Changing a small binder for the Inhibitor of KinA sporulation pathway protein, one step at a time

The target is the Inhibitor of KinA sporulation pathway (predicted exonuclease) from Thioalbus denitrificans, and the sequence used may be one domain of it: MNMRTEPPAIATPLLVVDLEATCWDPNDRSRPAPRPGWRYAGEIIEIGAMRVDPRDWRILQRFQTFVRPSYHPQLSDYCRRLTHIRQEDVDSAPTFPQALAAFVQAFAIAPDQPPAWGSWGAYDLLQLEDECRKHGLPFPLAGARHTNLKDRAARQLGTPRRGIAATLRHLGLKFEGVPHRALEDVRNIVRVLEAADLQTPPPTGP
The binder is a minibinder of 70 residues, and its starting sequence is: VEVLSVKVDKDGDLIIRYRDEDGEEKTVKVPKSRRPQRHPILGVLTEVKDKKVTKVIIIFDGSSLEIDIT

The predicted pose of the binder on its target:
Amino acid sequence: MNMRTEPPAIATPLLVVDLEATCWDPNDRSRPAPRPGWRYAGEIIEIGAMRVDPRDWRILQRFQTFVRPSYHPQLSDYCRRLTHIRQEDVDSAPTFPQALAAFVQAFAIAPDQPPAWGSWGAYDLLQLEDECRKHGLPFPLAGARHTNLKDRAARQLGTPRRGIAATLRHLGLKFEGVPHRALEDVRNIVRVLEAADLQTPPPTGP
Amino acid sequence: VEVLSVKVDKDGDLIIRYRDEDGEEKTVKVPKSRRPQRHPILGVLTEVKDKKVTKVIIIFDGSSLEIDIT
């Protein structure tokens, strides 16, 4: 444990984000590689988010959308089995630029004042940056404080980094709902935040 | 407490199904005249107060439609 590097306080409502993306069986020889300039071959197919109050982690807002993948529009069998997202869910979904615009609108994200946000690990940050780059879009949370909630939970609990379900089990809880669906994962992340008491001290006035 | 689905029916109306705090499933029908024509649903935002869903906001390109369900 690094005693001198206490995490910064989370003093404002936190936007907790989880993504699902296209994926392929690692043994599938036809699985795509990332194209030049891409970090990931996968494309976002679901965005889930909750705004939560860091004082007690109560849920204030929930957002969900499916996203239609541009470069690999047919979901692999592996992806469908893992995420439980159906082909018709993505075929009728907005494109990533439209879905990103809806996400920005939903949370009233101002480009010069983006909200503090977090995710379970760094993947969601890197995937969002990558997806914005793929589509020639500015990243709406650029400059926002991002919290890696997997790291924060591990530090708070004195444990190795773990997945959401394993962290819940450490806390004596079971994952609720369908794993690998974005809003279900977010809800369970929030259950970790509350149970682990990741409450940061509120900011003090003058 | 939970939005179960948001669908457009055959007449173009929005059908919102949700479960309230008591576990009862409820349905709100929003006439197509209240939503922008030819704009697909881009996302669904819900507001929660005291563990209850109080508003459902349907997001369209450049606009939104707010349904108060209190």
């Amino acid at each position: 444990m690094n005693m001198r590097t206490e995490p910064p306080a989370i003093a404002t409502p936190l936007l907790v984000v989880d993504l699902e993306a296209t994926c392929w069986d690692p043994n599938d020889r036809s699985r795509p590689a990332p194209r030049p300039g891409w970090r990931y071959a996968g494309e976002i197919i679901e965005i889930g988010a909750m705004r939560v109050d860091p004082r007690d982690w109560r849920i204030l807002q929930r957002f969900q959308t499916f996203v239609r993948p541009s470069y690999h529009p047919q979901l692999s069998d592996y992806c469908r089995r893992l995420t439980h997202i159906r082909q018709e869910d993505v075929d009728s979904a907005p494109t990533f630029p439209q879905a990103l615009a809806a996400f920005v609108q939903a949370f009233a994200i101002a480009p010069d004042q983006p909200p503090a946000w977090g995710s379970w690990g760094a993947y969601d940050l890197l995937q969002l940056e990558d997806e914005c780059r793929k589509h020639g879009l500015p990243f709406p949370l650029a400059g926002a404080r991002h919290t890696n909630l997997k790291d924060r939970a591990a530090r708070q609990l004195g444990t190795p980094r773990r997945g959401i379900a394993a962290t819940l089990r450490h806390l004596g809880l079971k994952f609720e709902g369908v794993p690998h669906r974005a809003l279900e994962d977010v809800r369970n992340i929030v259950r970790v935040l509350e149970a682990a008491d990741l409450q940061t001290p509120p900011p003090t006035g003058p | 407490v939970e939005v179960l689905s948001v669908k457009v029916d055959k007449d173009g109306d929005l059908i919102i199904r949700y479960r309230d705090e008591d576990g009862e499933e409820k349905t709100v029908k929003v006439p197509k005249s209240r939503r922008p024509q030819r704009h697909p649903i881009l996302g669904v935002l819900t507001e929660v107060k005291d563990k209850k869903v109080t508003k459902v906001i349907i997001i369209f390109d450049g606009s939104s439609l707010e349904i108060d369900i209190t």
Nobody has measured binding for any of these designs; the structures and the outcomes alike are computed predictions.

Suppose we make two neighboring changes on the binder's strand 4, V44->I + L45->S. Does the design gain or lose? It scores below the starting design, which stays the running best. In that design, V44 pairs backbone to backbone with the target's Q64, while L45 packs against the target's Q61, F63, A106 and F107. With both changes in place, the model no longer settles on a trustworthy docked arrangement. A likely reason is that serine is too small and polar to replace leucine in a greasy spot, though the two changes are not separated here.

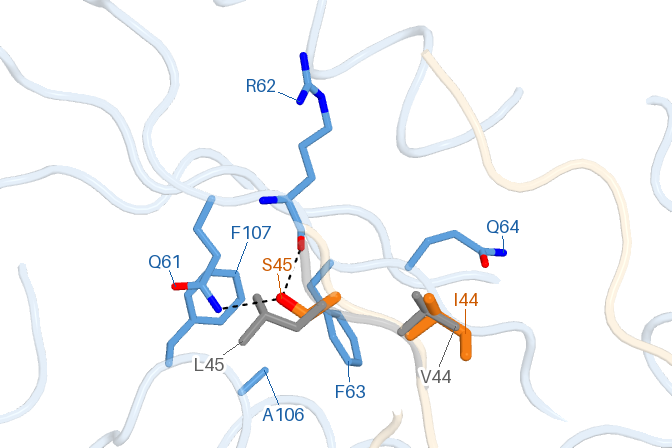
V44->I and L45->S near the target's Q61, R62, F63, Q64, A106 and F107, with the old side chains in gray, the new ones in orange and the target in blue. The close-ups each come from a single predicted structure, whose polar contacts are dashed; some don't hold up in repeat predictions, and the text doesn't count them.

What if I59, on strand 5, becomes threonine, by the single change I59->T? The result scores far below the running best, which is kept. I59 packs on the target's F63, A102 and A106, all of them nonpolar. With threonine there, the predicted placement on the target becomes unreliable. Threonine is smaller and more polar, so it probably offers this surface less hydrophobic contact.

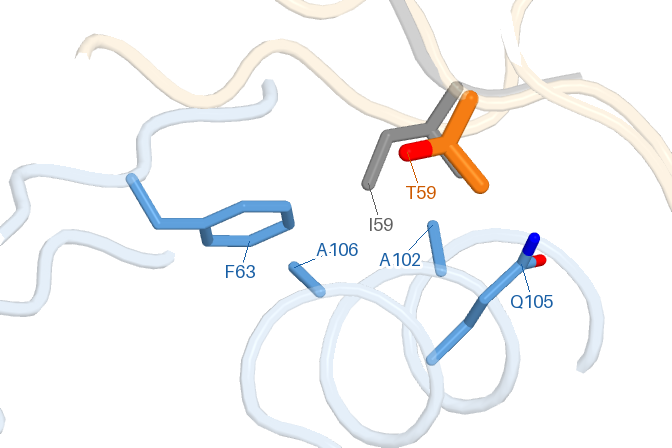
I59->T beside the target's F63, A102, Q105 and A106.

Now consider a loop residue at the edge of the interface. Can I41 give way to a histidine, I41->H? It scores far below the running best, so isoleucine stays. I41 makes only a slight contact with the target's P94, yet the model loses confidence in the whole complex once histidine replaces it. Histidine is more polar than isoleucine, which may suit a place near proline less well, but so faint a contact hardly accounts for so large a drop.

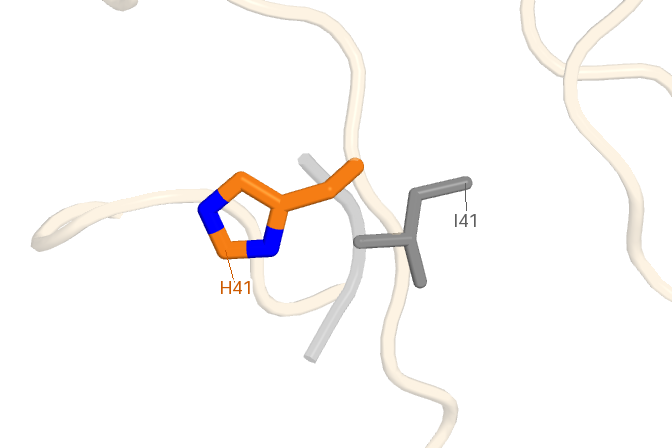
I41->H, with the variant laid onto the earlier design's pose and no target residue close enough to draw.

Would strand 4 tolerate a reshaped leucine together with a new aromatic ring, L42->I + T46->F? The pair scores far below the running best and is set aside. Before the changes, the backbone of L42 hydrogen-bonds to the target's T65 and its side chain packs on P94 and Q98, while T46 pairs backbone to backbone with the target's R62. Afterward, no dependable pose is predicted. Phenylalanine is much bulkier than threonine and may crowd its surroundings, but nothing here tells us which change does the damage.

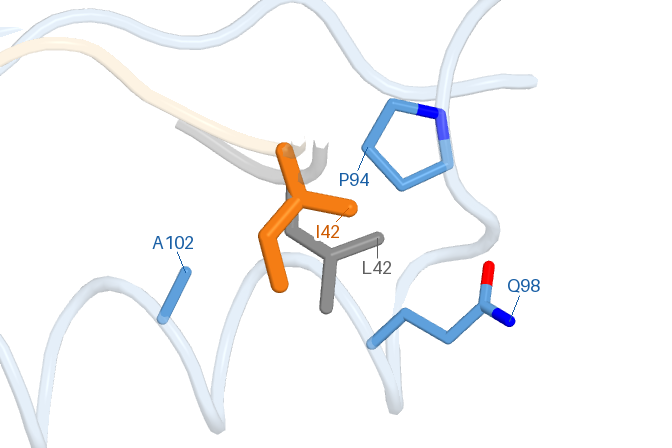
L42->I near the target's P94, Q98 and A102.

And a ring at position 44, tried alone as V44->F? Again the design scores far below the running best, and V44 remains. The contact at stake is the backbone pairing with the target's Q64, which does not depend directly on the side chain. Even so, the predicted complex loses its definition. The simplest inference is one of size: phenylalanine is much larger than valine and may disturb how the strand sits.

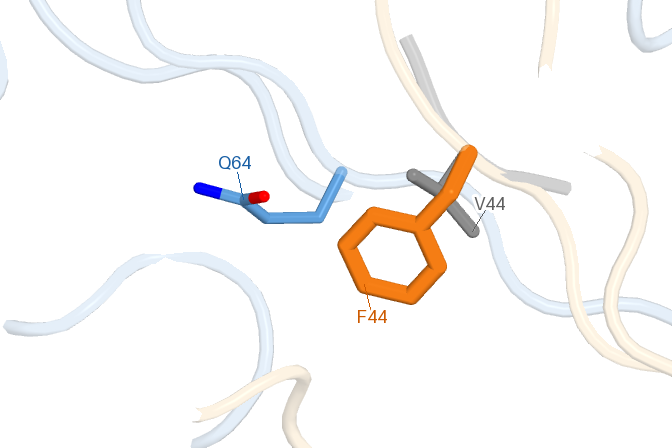
V44->F near the target's Q64.

How much can a residue at the fringe matter? Take S63 on strand 6 and make it acidic, S63->D. This scores far below the running best, which does not change. S63 only grazes the target's Q105, and with aspartate there the model cannot place the binder with confidence. The change adds a negative charge, but the listed contacts do not show why that should cost so much.

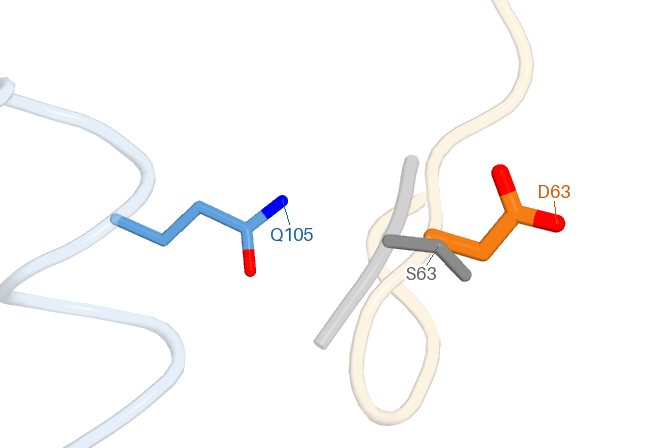
S63->D near the target's Q105.

If serine is too small for position 45, is a large aromatic better? The next step pairs it with a change at the first residue: V1->D + L45->W. It scores far below the running best and is not carried forward. V1 sits in a loop, where its backbone hydrogen-bonds to the target's R62, and L45 fills its place among Q61, F63, A106 and F107. Neither set of contacts survives in a reliable form. Tryptophan is hydrophobic but far bigger than leucine, so it may not fit the same space; V1->D could also contribute.

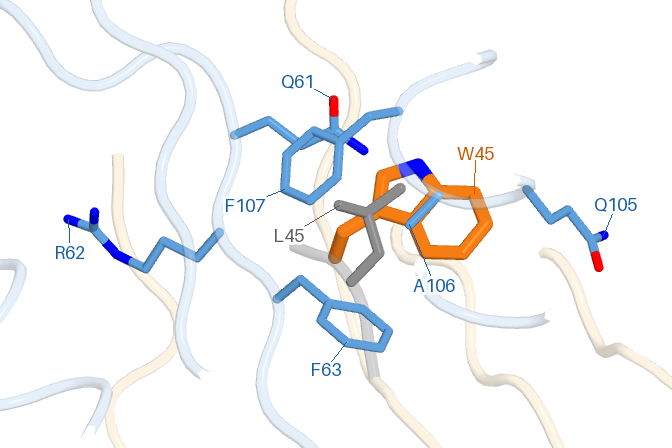
L45->W near the target's Q61, R62, F63, Q105, A106 and F107.

What about a proline in the middle of that strand, with an acid next to it, L45->P + T46->D? The pair scores far below the running best, and both original residues stay. It puts at risk L45's packing and the backbone pairing between T46 and the target's R62, and no convincing complex is predicted. Proline has no backbone NH to donate and tends to disrupt strands, which is a plausible cause. The role of the aspartate cannot be judged separately.

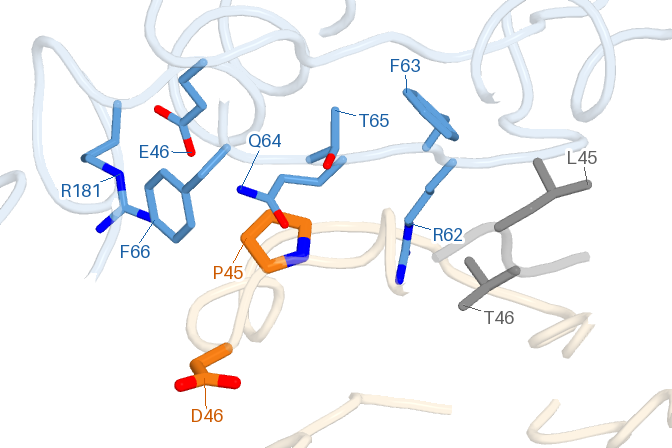
L45->P and T46->D, with the variant laid onto the earlier design's pose, near the target's E46, R62, F63, Q64, T65, F66 and R181.

Return to the first residue, and this time change nothing else: V1->E. Is an acid welcome there? This one scores above the running best and replaces it. The listed contact is the same before and after, a hydrogen bond from the binder's backbone to the target's R62. The contacts therefore do not explain the gain. Glutamate's negative charge near a positive arginine may help, but that is only an inference.

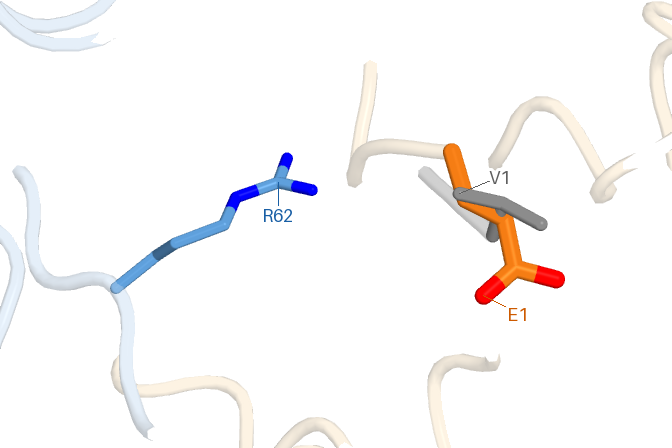
V1->E near the target's R62.

Could position 41 accept a gentler change than histidine, one that stays hydrophobic, I41->V? It scores below the running best, which still carries I41. The slight touch on the target's P94 disappears, and valine makes no lasting contact of its own. Valine is smaller than isoleucine, so it probably reaches less far.

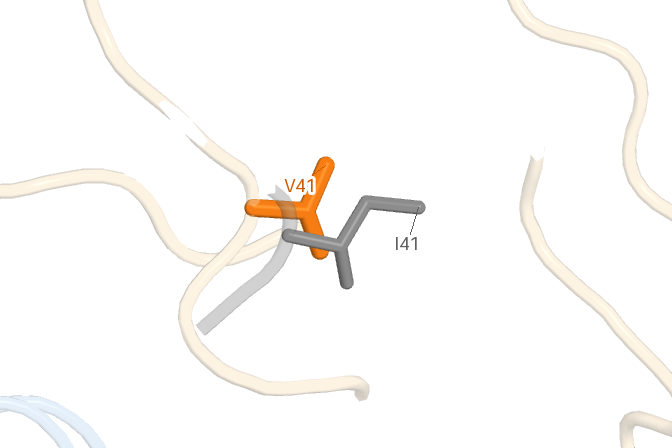
I41->V, with no target residue close enough to draw.

Position 46 has so far changed only in company. What does it do alone, with a longer polar side chain, T46->Q? The design scores far above the running best and takes its place. Q46 keeps the backbone pairing with the target's R62 and adds a hydrogen bond and packing against that same arginine. Elsewhere, the binder's E2 gains a salt bridge with the target's R187, and V48 now packs on L60. Glutamine is longer than threonine and still polar, which likely lets it engage the arginine more fully.

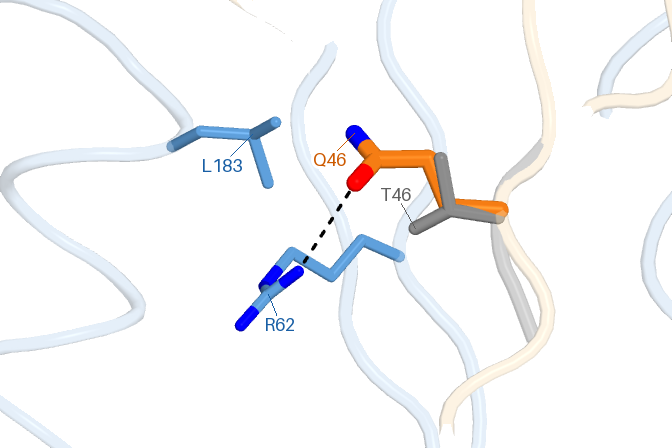
T46->Q near the target's R62 and L183.

With Q46 in place, is it the glutamine that matters, or would a hydrophobic residue serve? The next step tries G43->N + Q46->V. It scores far below the running best, so G43 and Q46 stay. G43 lightly touches the target's F63, Q64, T65 and A102, and Q46 holds R62 in the ways just described. The changed design has no well-defined pose. Valine cannot hydrogen-bond through its side chain, which may be part of the loss, but asparagine is also bulkier than glycine.

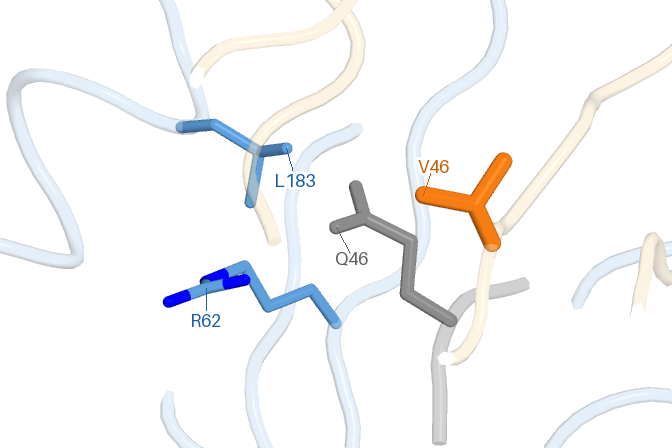
Q46->V, with the variant laid onto the earlier design's pose, near the target's R62 and L183.

An acid might seem a natural partner for an arginine. So what of G43->D + Q46->D? This too scores far below the running best and is dropped. The same light contacts at G43 and the same hold on R62 are at stake, and the model again fails to dock the binder convincingly. Opposite charge at position 46 is evidently not enough to rescue the pair. Aspartate is shorter than glutamine and may reach R62 less well, while at position 43 any side chain adds bulk where glycine has none.

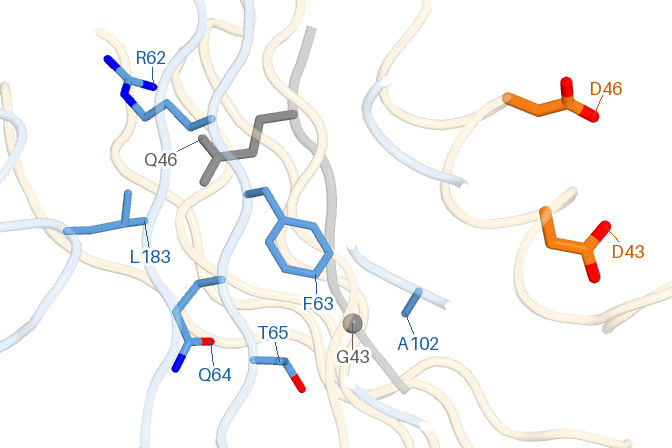
Q46->D and G43->D, with the variant laid onto the earlier design's pose, near the target's R62, F63, Q64, T65, A102 and L183.

Threonine fails at position 59, but what of something larger and fully hydrophobic? The step is E24->K + I59->F. It scores above the running best, and both changes are carried forward. F59 packs on the target's A102, Q105 and A106, giving up the listed contact with F63, and the binder's E2 now packs on R62. Residue 24, on strand 3, has no steady contact with the target before or after. The broad aromatic ring probably suits this surface, though the share owed to E24->K remains unknown.

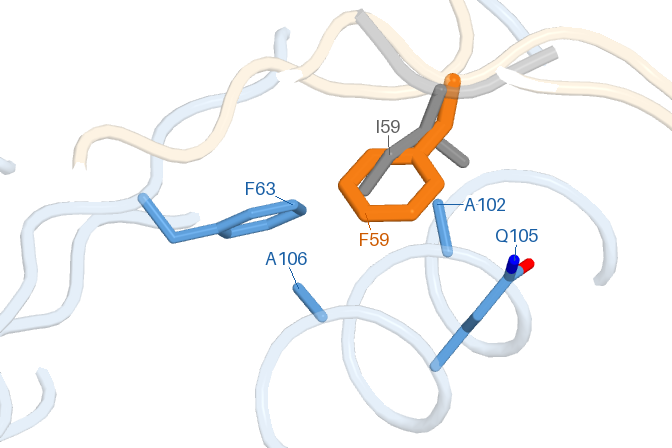
I59->F near the target's F63, A102, Q105 and A106.

Can a new salt bridge pay for a lost hydrophobic side chain? V48->D, on strand 4, puts that to the test. It scores far below the running best, and V48 stays. Yet D48 still packs on the target's I59 and L60, keeps the backbone pairing with L60, and gains a salt bridge with R62. What goes missing lies nearby: E2's packing on R62, Q46's side-chain hydrogen bond to R62, and E47's packing on Q61. Perhaps the new charge draws R62 away from its other partners.

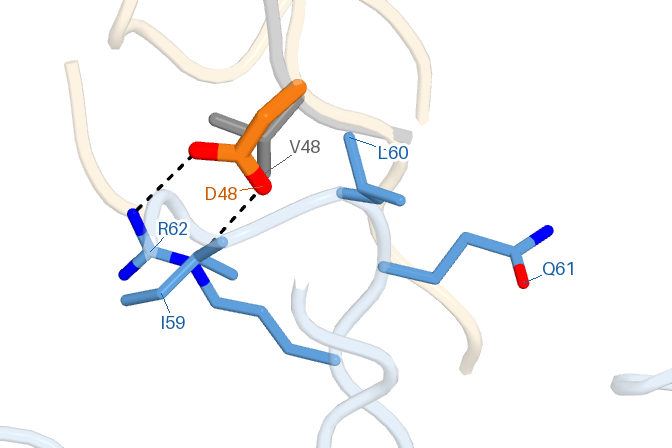
V48->D near the target's I59, L60, Q61 and R62.

Are residues that never touch the target free to vary? Consider two in loops, Q37->S + K51->D. The design scores far below the running best, which keeps Q37 and K51. Neither position contacts the target before or after, but E2 loses its packing on R62, and E47 loses both its hydrogen bond to and its packing on Q61. K51->D reverses a charge, but the contacts do not reveal how either change leads to these losses.

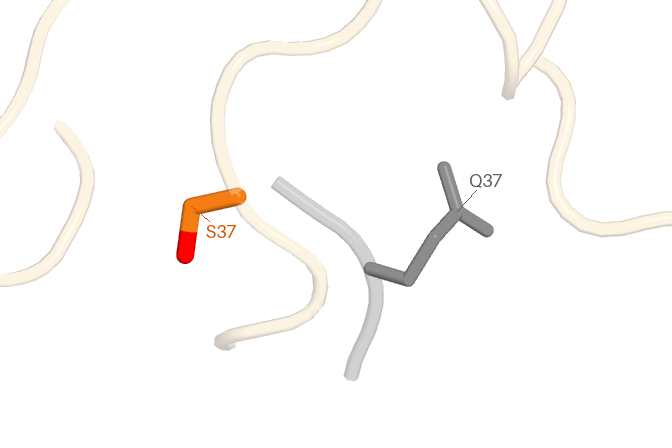
Q37->S, with the old binder laid onto the new pose and no target residue close enough to draw.

Finally, does F59 really need to be hydrophobic? F59->N asks this directly. It scores far below the running best, so phenylalanine remains. F59's packing on the target's A102, Q105 and A106 gives way to an uncertain placement. Asparagine is smaller and polar, so it likely makes a poor substitute against two alanines.

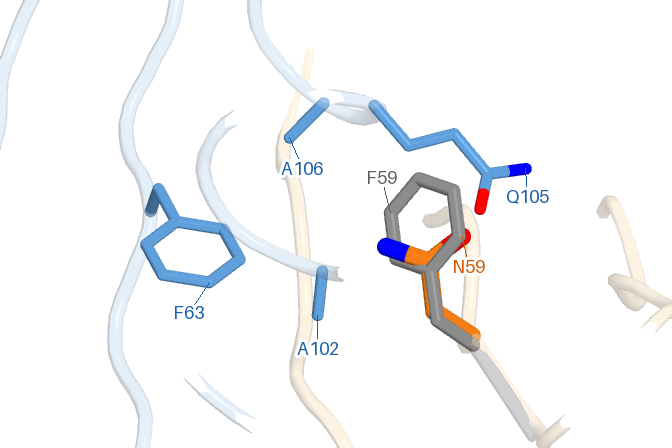
F59->N near the target's F63, A102, Q105 and A106.

The overall best is therefore the design that carries V1->E, T46->Q, E24->K and I59->F, and it is predicted to score far above the start: EEVLSVKVDKDGDLIIRYRDEDGKEKTVKVPKSRRPQRHPILGVLQEVKDKKVTKVIIFFDGSSLEIDIT

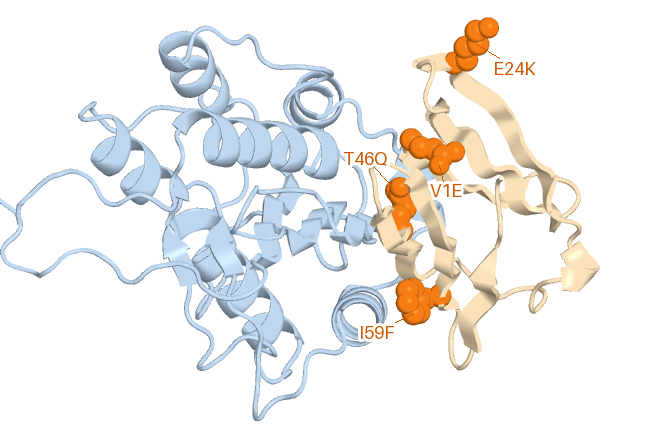
The whole final complex, with the target in pale blue, the binder in pale orange and the side chains that differ from the start as orange spheres.

What, then, does this target want from a binder? The predictions favor a strand, residues 42 to 48, that pairs along the target's L60 to T65. Within it, they favor leucine at 45 against Q61, F63, A106 and F107; serine, tryptophan and proline all fail there, though always alongside another change. At 46 they favor glutamine, whose gain over threonine is seen in isolation, because it can engage R62 through both backbone and side chain. Valine is favored at 48, where an acid fails despite its salt bridge, and at 44, where phenylalanine fails alone.

Position 59 calls for a hydrophobic side chain against A102 and A106: threonine and asparagine each fail alone, while phenylalanine does well in company with E24->K. At 41, isoleucine is favored over valine and histidine. Glutamate is favored at position 1, for reasons the contacts leave open, and E2 is worth keeping for its contacts with R62 and R187. It seems wise to leave L42 and G43 alone, although each was changed only as part of a pair. Above all, avoid polar replacements in the hydrophobic patches, and do not assume that a residue is free to change because it barely meets the target, or never does: S63->D, and the pair Q37->S + K51->D, are both predicted to cost a great deal.